The target was mitochondrial ATP synthase subunit s from a nematode, with this sequence: MPMEVLTAHTQMRYVDHSFDNIRRFRRYRHFQHLQYDQRMIPERLLFLGPDLAAAHFLVHRGASVKFVGDDTWYKKDKNSRYNLPGTKIPGLYLEAIDASGTELMFEGFENLQSLNHLRMLRLADCPYIDDWALSRIGGMMDRLEMLDLSGCHRVSAKGK

The starting binder was a nanobody, numbered here straight along its chain: QVQLQESGGGSVQAGGSLRLSCVASGSTSGIHIMDWYRQAPGKQRELVAGITDSRDTKYGDFVKGRFTISRDNAKNTVYLQMDSLKPEDTAVYYCAAIVEVAPGIFRFYWGHGTQVTVSS

Predicted complex (target, then binder):
Amino acid sequence: MPMEVLTAHTQMRYVDHSFDNIRRFRRYRHFQHLQYDQRMIPERLLFLGPDLAAAHFLVHRGASVKFVGDDTWYKKDKNSRYNLPGTKIPGLYLEAIDASGTELMFEGFENLQSLNHLRMLRLADCPYIDDWALSRIGGMMDRLEMLDLSGCHRVSAKGK
Amino acid sequence: QVQLQESGGGSVQAGGSLRLSCVASGSTSGIHIMDWYRQAPGKQRELVAGITDSRDTKYGDFVKGRFTISRDNAKNTVYLQMDSLKPEDTAVYYCAAIVEVAPGIFRFYWGHGTQVTVSS
Repeated sequence: MPMEVLTAHTQMRYVDHSFDNIRRFRRYRHFQHLQYDQRMIPERLLFLGPDLAAAHFLVHRGASVKFVGDDTWYKKDKNSRYNLPGTKIPGLYLEAIDASGTELMFEGFENLQSLNHLRMLRLADCPYIDDWALSRIGGMMDRLEMLDLSGCHRVSAKGK
Repeated sequence: QVQLQESGGGSVQAGGSLRLSCVASGSTSGIHIMDWYRQAPGKQRELVAGITDSRDTKYGDFVKGRFTISRDNAKNTVYLQMDSLKPEDTAVYYCAAIVEVAPGIFRFYWGHGTQVTVSS
């Protein structure tokens, strides 16, 4: 839970402190839910293979994905539906991911393993992405040509 | 345009120690993070340790306090002190630099790797 939520503001009004505590609890519960929700599920990885398992995980959470040899970006529509294969397809590989503006966090990167054809990863304006996500990406995506972290406020200032 | 050269690998008995070095050259001013990764045959490459230009550090869960990453900015060098080595630490160890090449845009540069072998 962020410590700045417990600032001097919490001492100004008794009723406001009660609502502030409820809001902090709800944010903490949301964060815990995201951590659990983004856990890798081994059975899905085995059943779909790494590329489709990643695609389903990402598109379900509002990201867009593109496969090698296909110019289509696959994403959820306004009814939360998306058209991805439901079973493993040999030779289907992710080439690009745009997860900008999503709640993807460090725990979610386990779902992105073994993406050996991935060239581009865009994570612009993702509130939970930090410096160590960069290191996790390096270990998982050795063929990556472009990484966009624009607007990720938890990524530290460059030591220029 | 960053070149990385690892050194310090070799063979050691279980319980022993090694110190790896990685020297960065070229356009080093944009380096945001320096990492050590390892890869054993048939396994995925995994983060061992990383250090930012502000010297914040992170370690892979398997390290369990046995390894220490450090940085000498004057020499553009990052070190990995490996103590209490186990046979399962046997792998090729790679140095990596994560460089901000434009605002918010990052590239990875890799060394050639150095073999670490820990015998029982």

Let's look at the site. A target helix ran from Asp131 to Gly139, and the nanobody met it with all three CDR loops and several framework residues. Beside the helix lay a short target strand, where CDR3 made backbone hydrogen bonds to Leu147 and the nearby Leu149. CDR1 also reached a target loop running from Val155 to Lys160. Every structure and outcome that follows was computed, so statements about binding describe the quality of a predicted interface, untested by experiment.

The first trial was Phe106Val in the binder's CDR3. The phenylalanine had rested against target Leu134, Leu147 and Leu149, with its backbone hydrogen bonded to Leu147. Predicted binding was reduced. The valine variant could not be placed reliably on the target, so there were no new contacts to read. Valine was probably too short to span the leucines as the ring had.

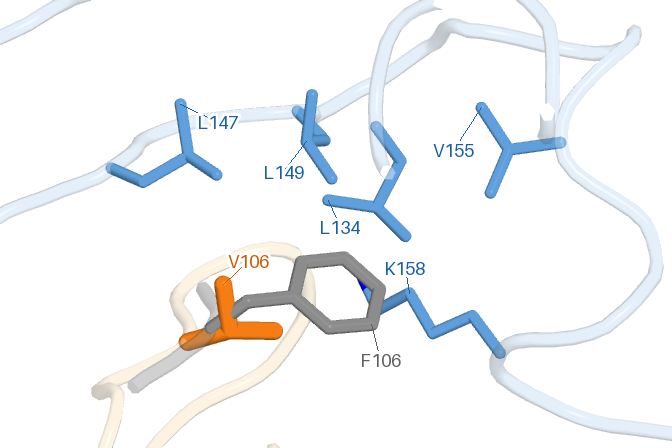
Phe106Val is shown near target Leu134, Leu147 and Leu149, with the old side chain gray, the new one orange and target residues blue. Here and below, any dashes link polar atoms that lie close in one sampled model; the text follows the consensus of the predictions, so the two can differ.

Next came two CDR3 swaps, Gly104Leu and Phe108Thr. The glycine had bonded to the backbone of target Leu149, while the phenylalanine covered Ile137, Gly138 and Leu147. Predicted binding was essentially unchanged, and the starting design stayed. Leu104 made no lasting contact, Thr108 only grazed target Gly138, and binder Trp110 gained a contact with target Gly139. The lost contacts apparently mattered little, or were offset.

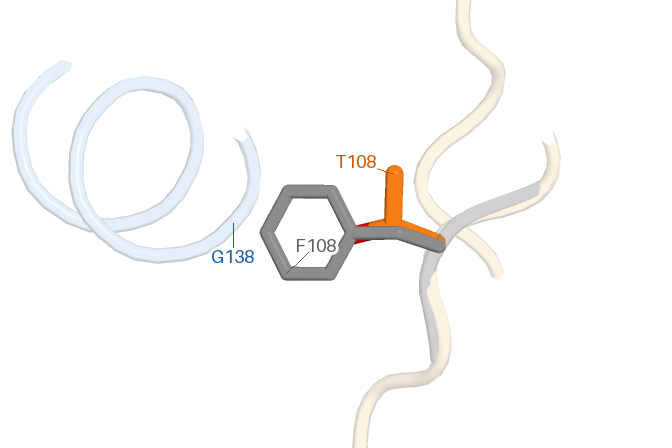
Phe108Thr is shown beside target Gly138, with the old binder laid onto the new pose.

The third trial combined Ile33Gly in CDR1 with Glu100Trp in CDR3. The isoleucine had sat against target Asp131 and Leu134, and the glutamate had just brushed Lys158. This pair was predicted to impair binding severely. No trustworthy pose emerged. Glycine may have left a hollow over the helix, or tryptophan may have crowded the target loop, but the two effects could not be separated.

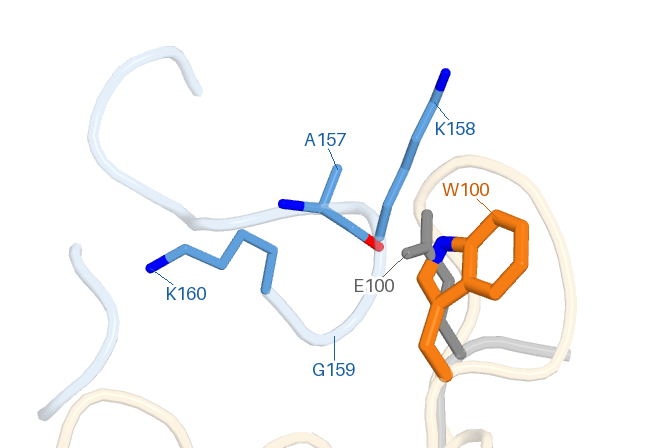
Glu100Trp is shown near target Ala157, Lys158, Gly159 and Lys160.

His32Asn then replaced a CDR1 histidine that had hydrogen bonded to target Asp131 and leaned on Ser156. The swap was predicted to be harmful, and it left the binder's placement uncertain. Asparagine can also form hydrogen bonds, so the reach or shape of the histidine ring may have mattered.

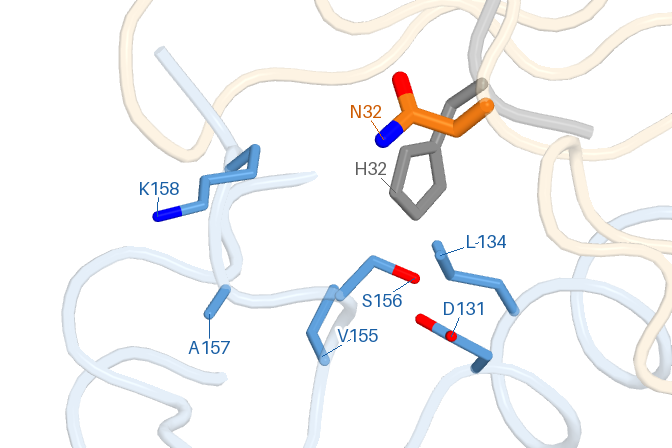
His32Asn is shown with target Asp131, Val155 and Ser156.

In CDR2, Asp56Arg reversed the charge of a residue that had scarcely reached target Trp132. It was predicted to be harmless but no better, and was not kept. The arginine formed a salt bridge with target Asp131 and a hydrogen bond to Ser156, while binder Ser54 picked up target Lys160. Why no gain? The contacts did not explain it, though stripping water from charged groups can cost as much as pairing them returns.

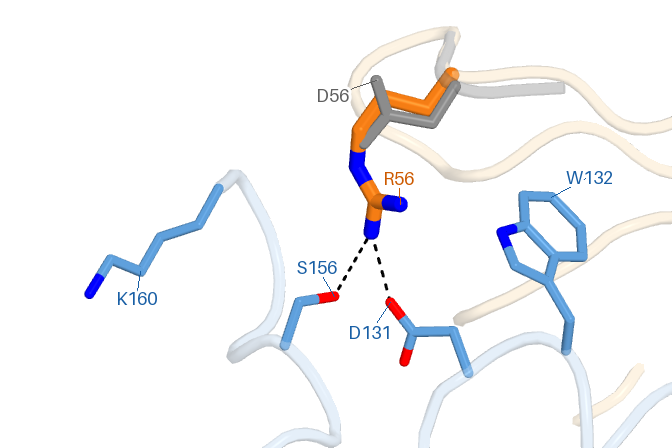
Asp56Arg is shown among target Asp131, Trp132, Ser156 and Lys160.

The sixth trial, Thr52Asn, changed a CDR2 threonine that had lain against target Trp132. Predicted binding improved, and this became the best design so far. Asn52 exchanged that contact for a hydrogen bond to target Asp131. Its amide was presumably well placed to donate to the carboxylate without bringing another charge into the interface.

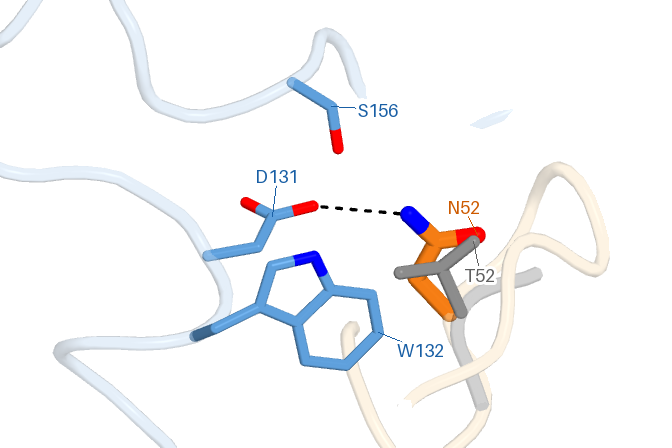
Thr52Asn is shown with target Asp131, Trp132 and Ser156.

On that background came Ile33Leu, at the CDR1 position touching target Asp131 and Leu134. The swap was predicted to be helpful and was carried forward. Leu33 kept both neighbours and added target Trp132, while binder His32 gained a contact with target Val155. Leucine is the same size as isoleucine but branches farther from the backbone, which likely gave a closer fit to the helix.

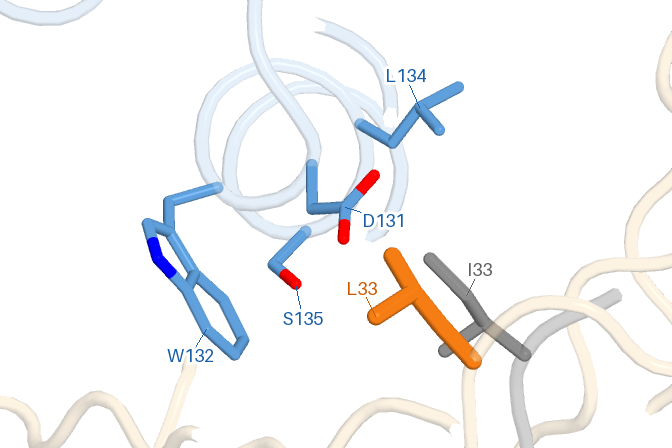
Ile33Leu is shown against target Asp131, Trp132, Leu134 and Ser135.

The eighth trial paired His32Tyr with Glu100Leu. By then the histidine was bonded to target Asp131 and nestled against Val155 and Ser156, while the glutamate lay along Lys158. Together the swaps reduced predicted binding. Tyr32 still bonded to Asp131, but sat against it and Leu134 instead of the loop, and Leu100 hardly reached Lys158. Either loss of contact with the target loop could have been responsible.

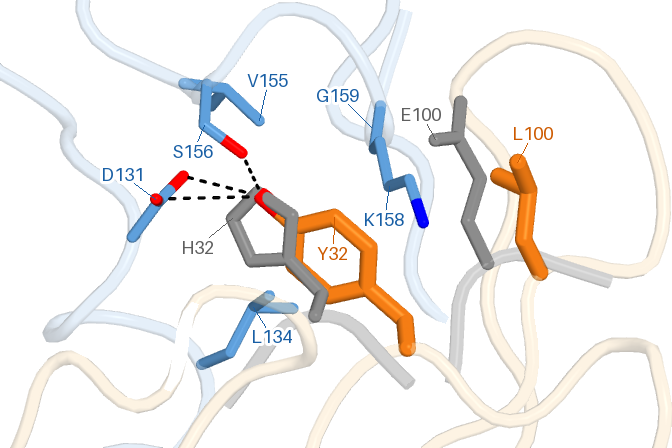
His32Tyr and Glu100Leu are shown with target Asp131, Leu134, Ser156 and Lys158.

His32Tyr was then tried alone, replacing the same histidine between target Asp131 and the loop. It too was predicted to impair binding, so the tyrosine was enough to do harm. It kept a hydrogen bond to Asp131 but again left Val155 and Ser156 for Leu134, and binder Leu33 and Asn52 both lost their hold on Asp131. With the smaller asparagine also disfavored, histidine seemed to have a size and shape suited to bridging helix and loop.

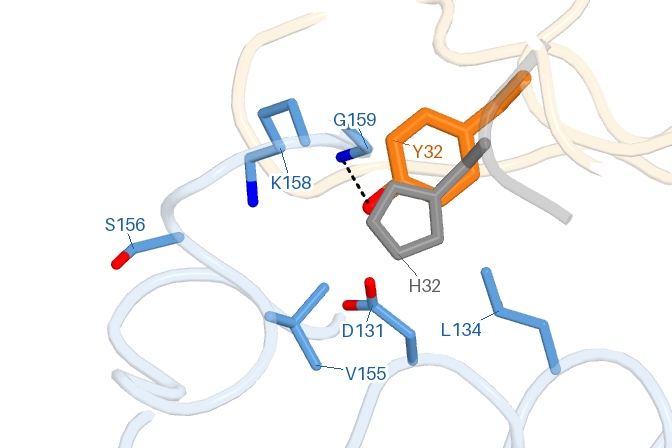
His32Tyr is shown with target Asp131, Leu134, Val155 and Ser156.

The tenth trial brought Ser29Glu in CDR1 and Gly50Met in CDR2. The serine's backbone had hydrogen bonded to target Lys158, and the glycine had only skimmed Trp132. Predicted binding improved, and both swaps joined the best design so far. Glu29 kept just a glancing contact with Lys158, whereas Met50 spread across target Asp131, Trp132 and Ser135. New hydrogen bonds also ran from binder His32 to target Ser156 and from binder Tyr37 to target Gly139. Methionine plausibly filled a space that glycine had left empty, although neither swap was tested alone.

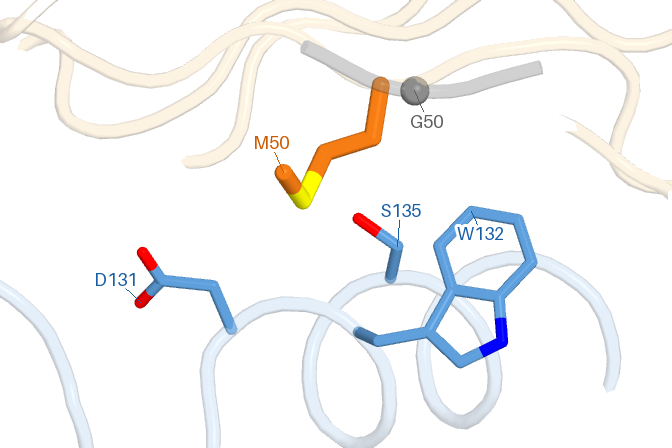
Gly50Met is shown against target Asp131, Trp132 and Ser135.

Gly30Phe in CDR1 and Pro103Arg in CDR3 followed, replacing residues in faint contact with target Lys158 and Ser150, respectively. The combination was predicted to be harmful. Phe30 found no steady partner, and Arg103 remained at the fringe of Ser150. Farther away, target Asp142 lost its salt bridge with binder Arg45 and its contact with binder Trp110. Glycine and proline both shape loops, so replacing them may have altered how the nanobody sat.

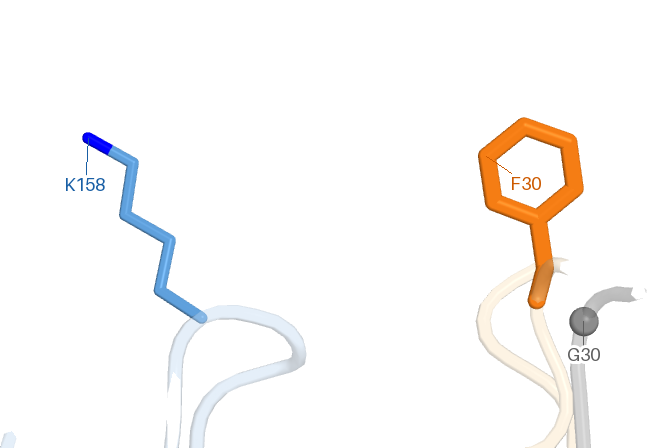
Gly30Phe is shown near target Lys158.

The twelfth trial, Phe106Asn, returned to the CDR3 ring lying among target Leu134, Leu147 and Leu149. Predicted binding was sharply reduced. Asn106 preserved the backbone bond and still touched Leu147 and Leu149, but no longer reached Leu134. Binder His32 also lost a hydrogen bond to target Ser156, and Arg45 and Trp110 let go of target Asp142. Taken with the valine result, this suggested that the leucine patch needed a side chain both large and hydrophobic.

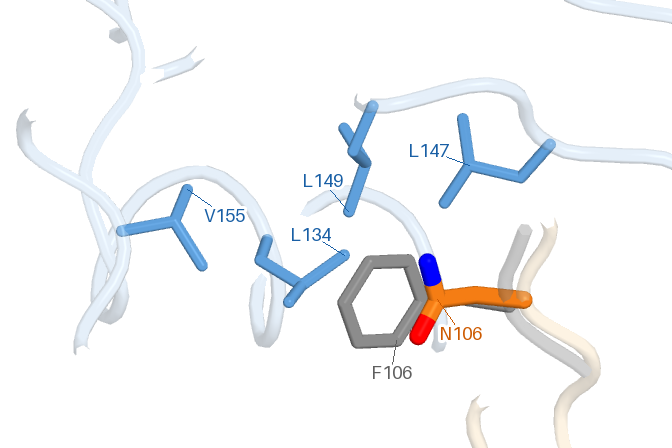
Phe106Asn is shown among target Leu134, Leu147, Leu149 and Val155.

Then came Asp35Gln in CDR1 with Met50Asn in CDR2. The aspartate had hydrogen bonded to target Ser135, and the methionine had covered that serine along with Asp131 and Trp132. These swaps were predicted to be very harmful, and no dependable pose was found. Lengthening one side chain may have spoiled a hydrogen bond, while shortening the other may have reopened a gap. The blame could not be assigned to either alone.

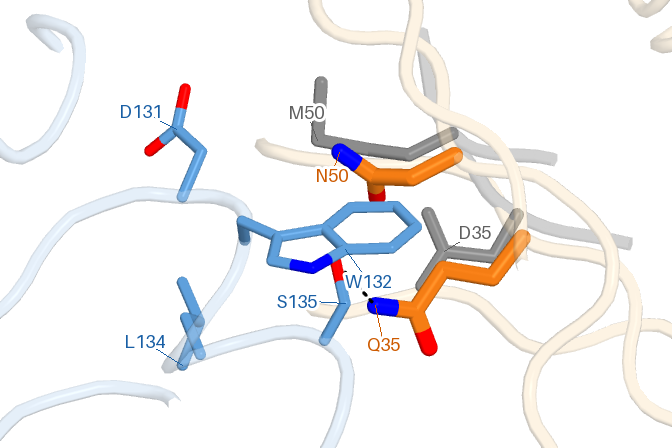
Met50Asn and Asp35Gln are shown with target Asp131, Trp132, Leu134 and Ser135.

Lys58Tyr replaced a CDR2 lysine that had rested on target Trp132. This single swap greatly reduced predicted binding. Tyr58 still touched Trp132, but the binder's framework contacts were rearranged: Gln44 and Tyr37 gained partners, while Arg45 lost its salt bridge to target Asp142 and Trp110 left target Gly139 and Asp142. A flexible, positively charged lysine can suit a tryptophan face, and a rigid ring may have nudged the binder aside. The local contact alone did not explain so large a drop.

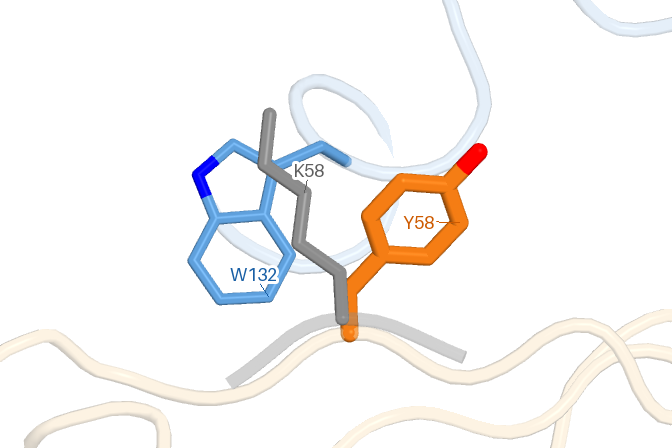
Lys58Tyr is shown beside target Trp132.

The fifteenth trial combined Gly104Tyr and Phe108Val in CDR3. The glycine had held the backbone of target Leu149, and the phenylalanine had touched Leu134, Ile137, Gly138 and Leu147. Predicted binding was about unchanged, so neither swap was kept. The pose shifted, with Tyr104 giving up the backbone bond and lying across target Leu149 through Cys152, Ser156 and Gly159. Val108 met target Met141, and binder Glu100 replaced His32 in hydrogen bonding to target Ser156. Gains and losses seemed to cancel.

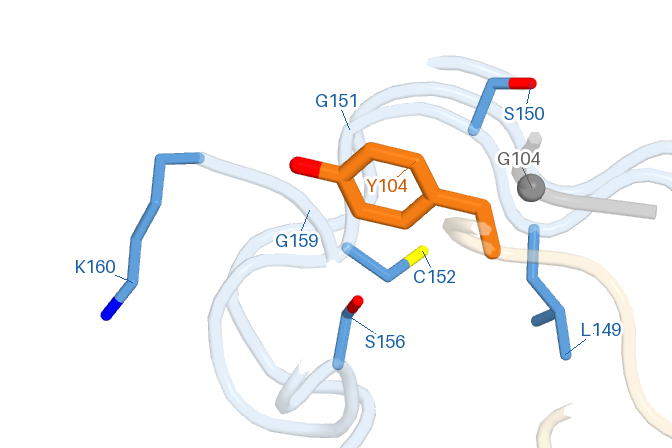
Gly104Tyr is shown with target Leu149, Ser150, Cys152, Ser156 and Gly159.

Tyr59Phe removed a hydroxyl from a CDR2 residue at the very edge of target Trp132. It was predicted to be harmless, and the best design so far stood. Phe59 made the same marginal contact, which suggested that the hydroxyl had contributed little to the interface.

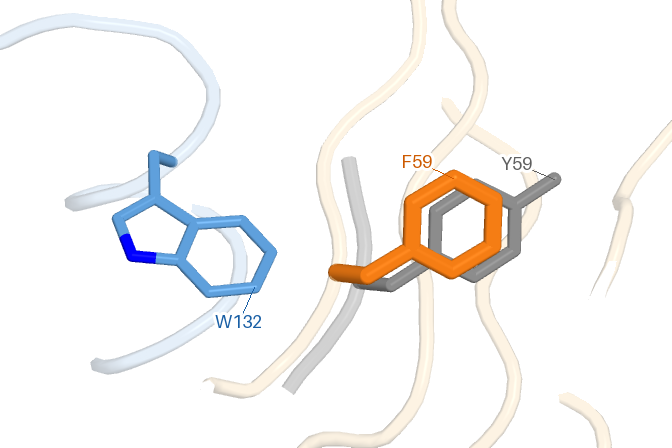
Tyr59Phe is shown near target Trp132.

The seventeenth trial paired Gly104His with Arg107Ala in CDR3. The glycine had its backbone bond to target Leu149, and the arginine had lightly brushed Glu145. The pair was predicted to impair binding strongly. His104 kept the bond and added target Ser150, while Ala107 had no stable contact. Binder His32 lost a hydrogen bond to target Ser156, and binder Trp110 lost target Asp142. Since position 104 had accepted bulky residues in other pairs, the arginine may have been supporting the loop, but that swap was never isolated.

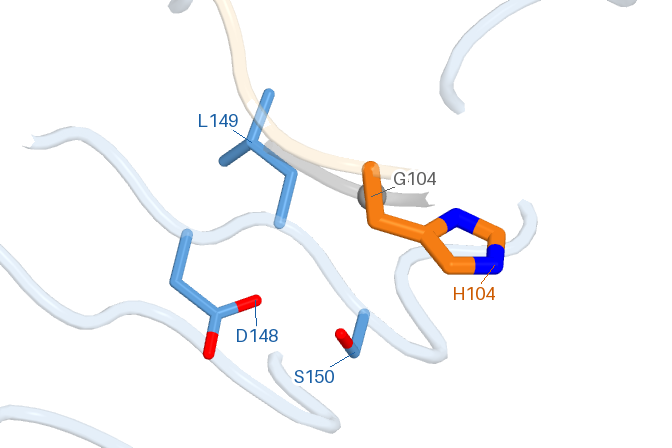
Gly104His is shown with target Asp148, Leu149 and Ser150.

So the best design overall was the one from the tenth trial, carrying Ser29Glu, Ile33Leu, Gly50Met and Thr52Asn. Its interface was modelled with confidence, and its predicted binding was greatly improved over the start.

Here is its sequence: QVQLQESGGGSVQAGGSLRLSCVASGSTEGIHLMDWYRQAPGKQRELVAMINDSRDTKYGDFVKGRFTISRDNAKNTVYLQMDSLKPEDTAVYYCAAIVEVAPGIFRFYWGHGTQVTVSS

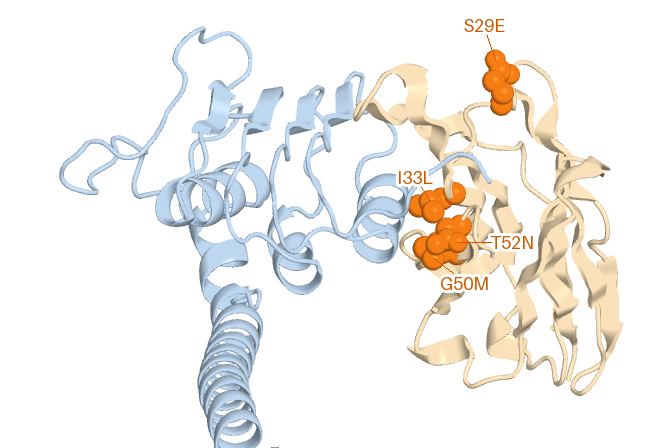
The final complex is shown with the target pale blue, the binder pale orange and the side chains that differ from the start as orange spheres.

What, then, did this target want? Along its helix, the predictions favored close packing with well-placed hydrogen bonds. That meant a leucine at binder position 33 against target Asp131 and Leu134, and a neutral donor, asparagine, at 52 for Asp131. They also favored the design with a long, flexible methionine at 50 and an aspartate at 35 bonded to target Ser135, though that evidence came from paired swaps. Histidine was preferred at binder position 32, against the target loop, and lysine at 58, against target Trp132. On the strand side, the target's leucines called for a large hydrophobic side chain such as phenylalanine at binder position 106.

The predictions argued against a small or polar residue at 106, asparagine or tyrosine at 32, and tyrosine at 58. Several disfavored designs also loosened the hold of binder Arg45 and Trp110 on target Asp142, so those contacts looked worth preserving, and paired swaps suggested caution at binder Gly30, Glu100, Pro103 and Arg107. Positions 56 and 59, and 104 and 108 when changed together, were more forgiving, but even added contacts there brought no predicted gain.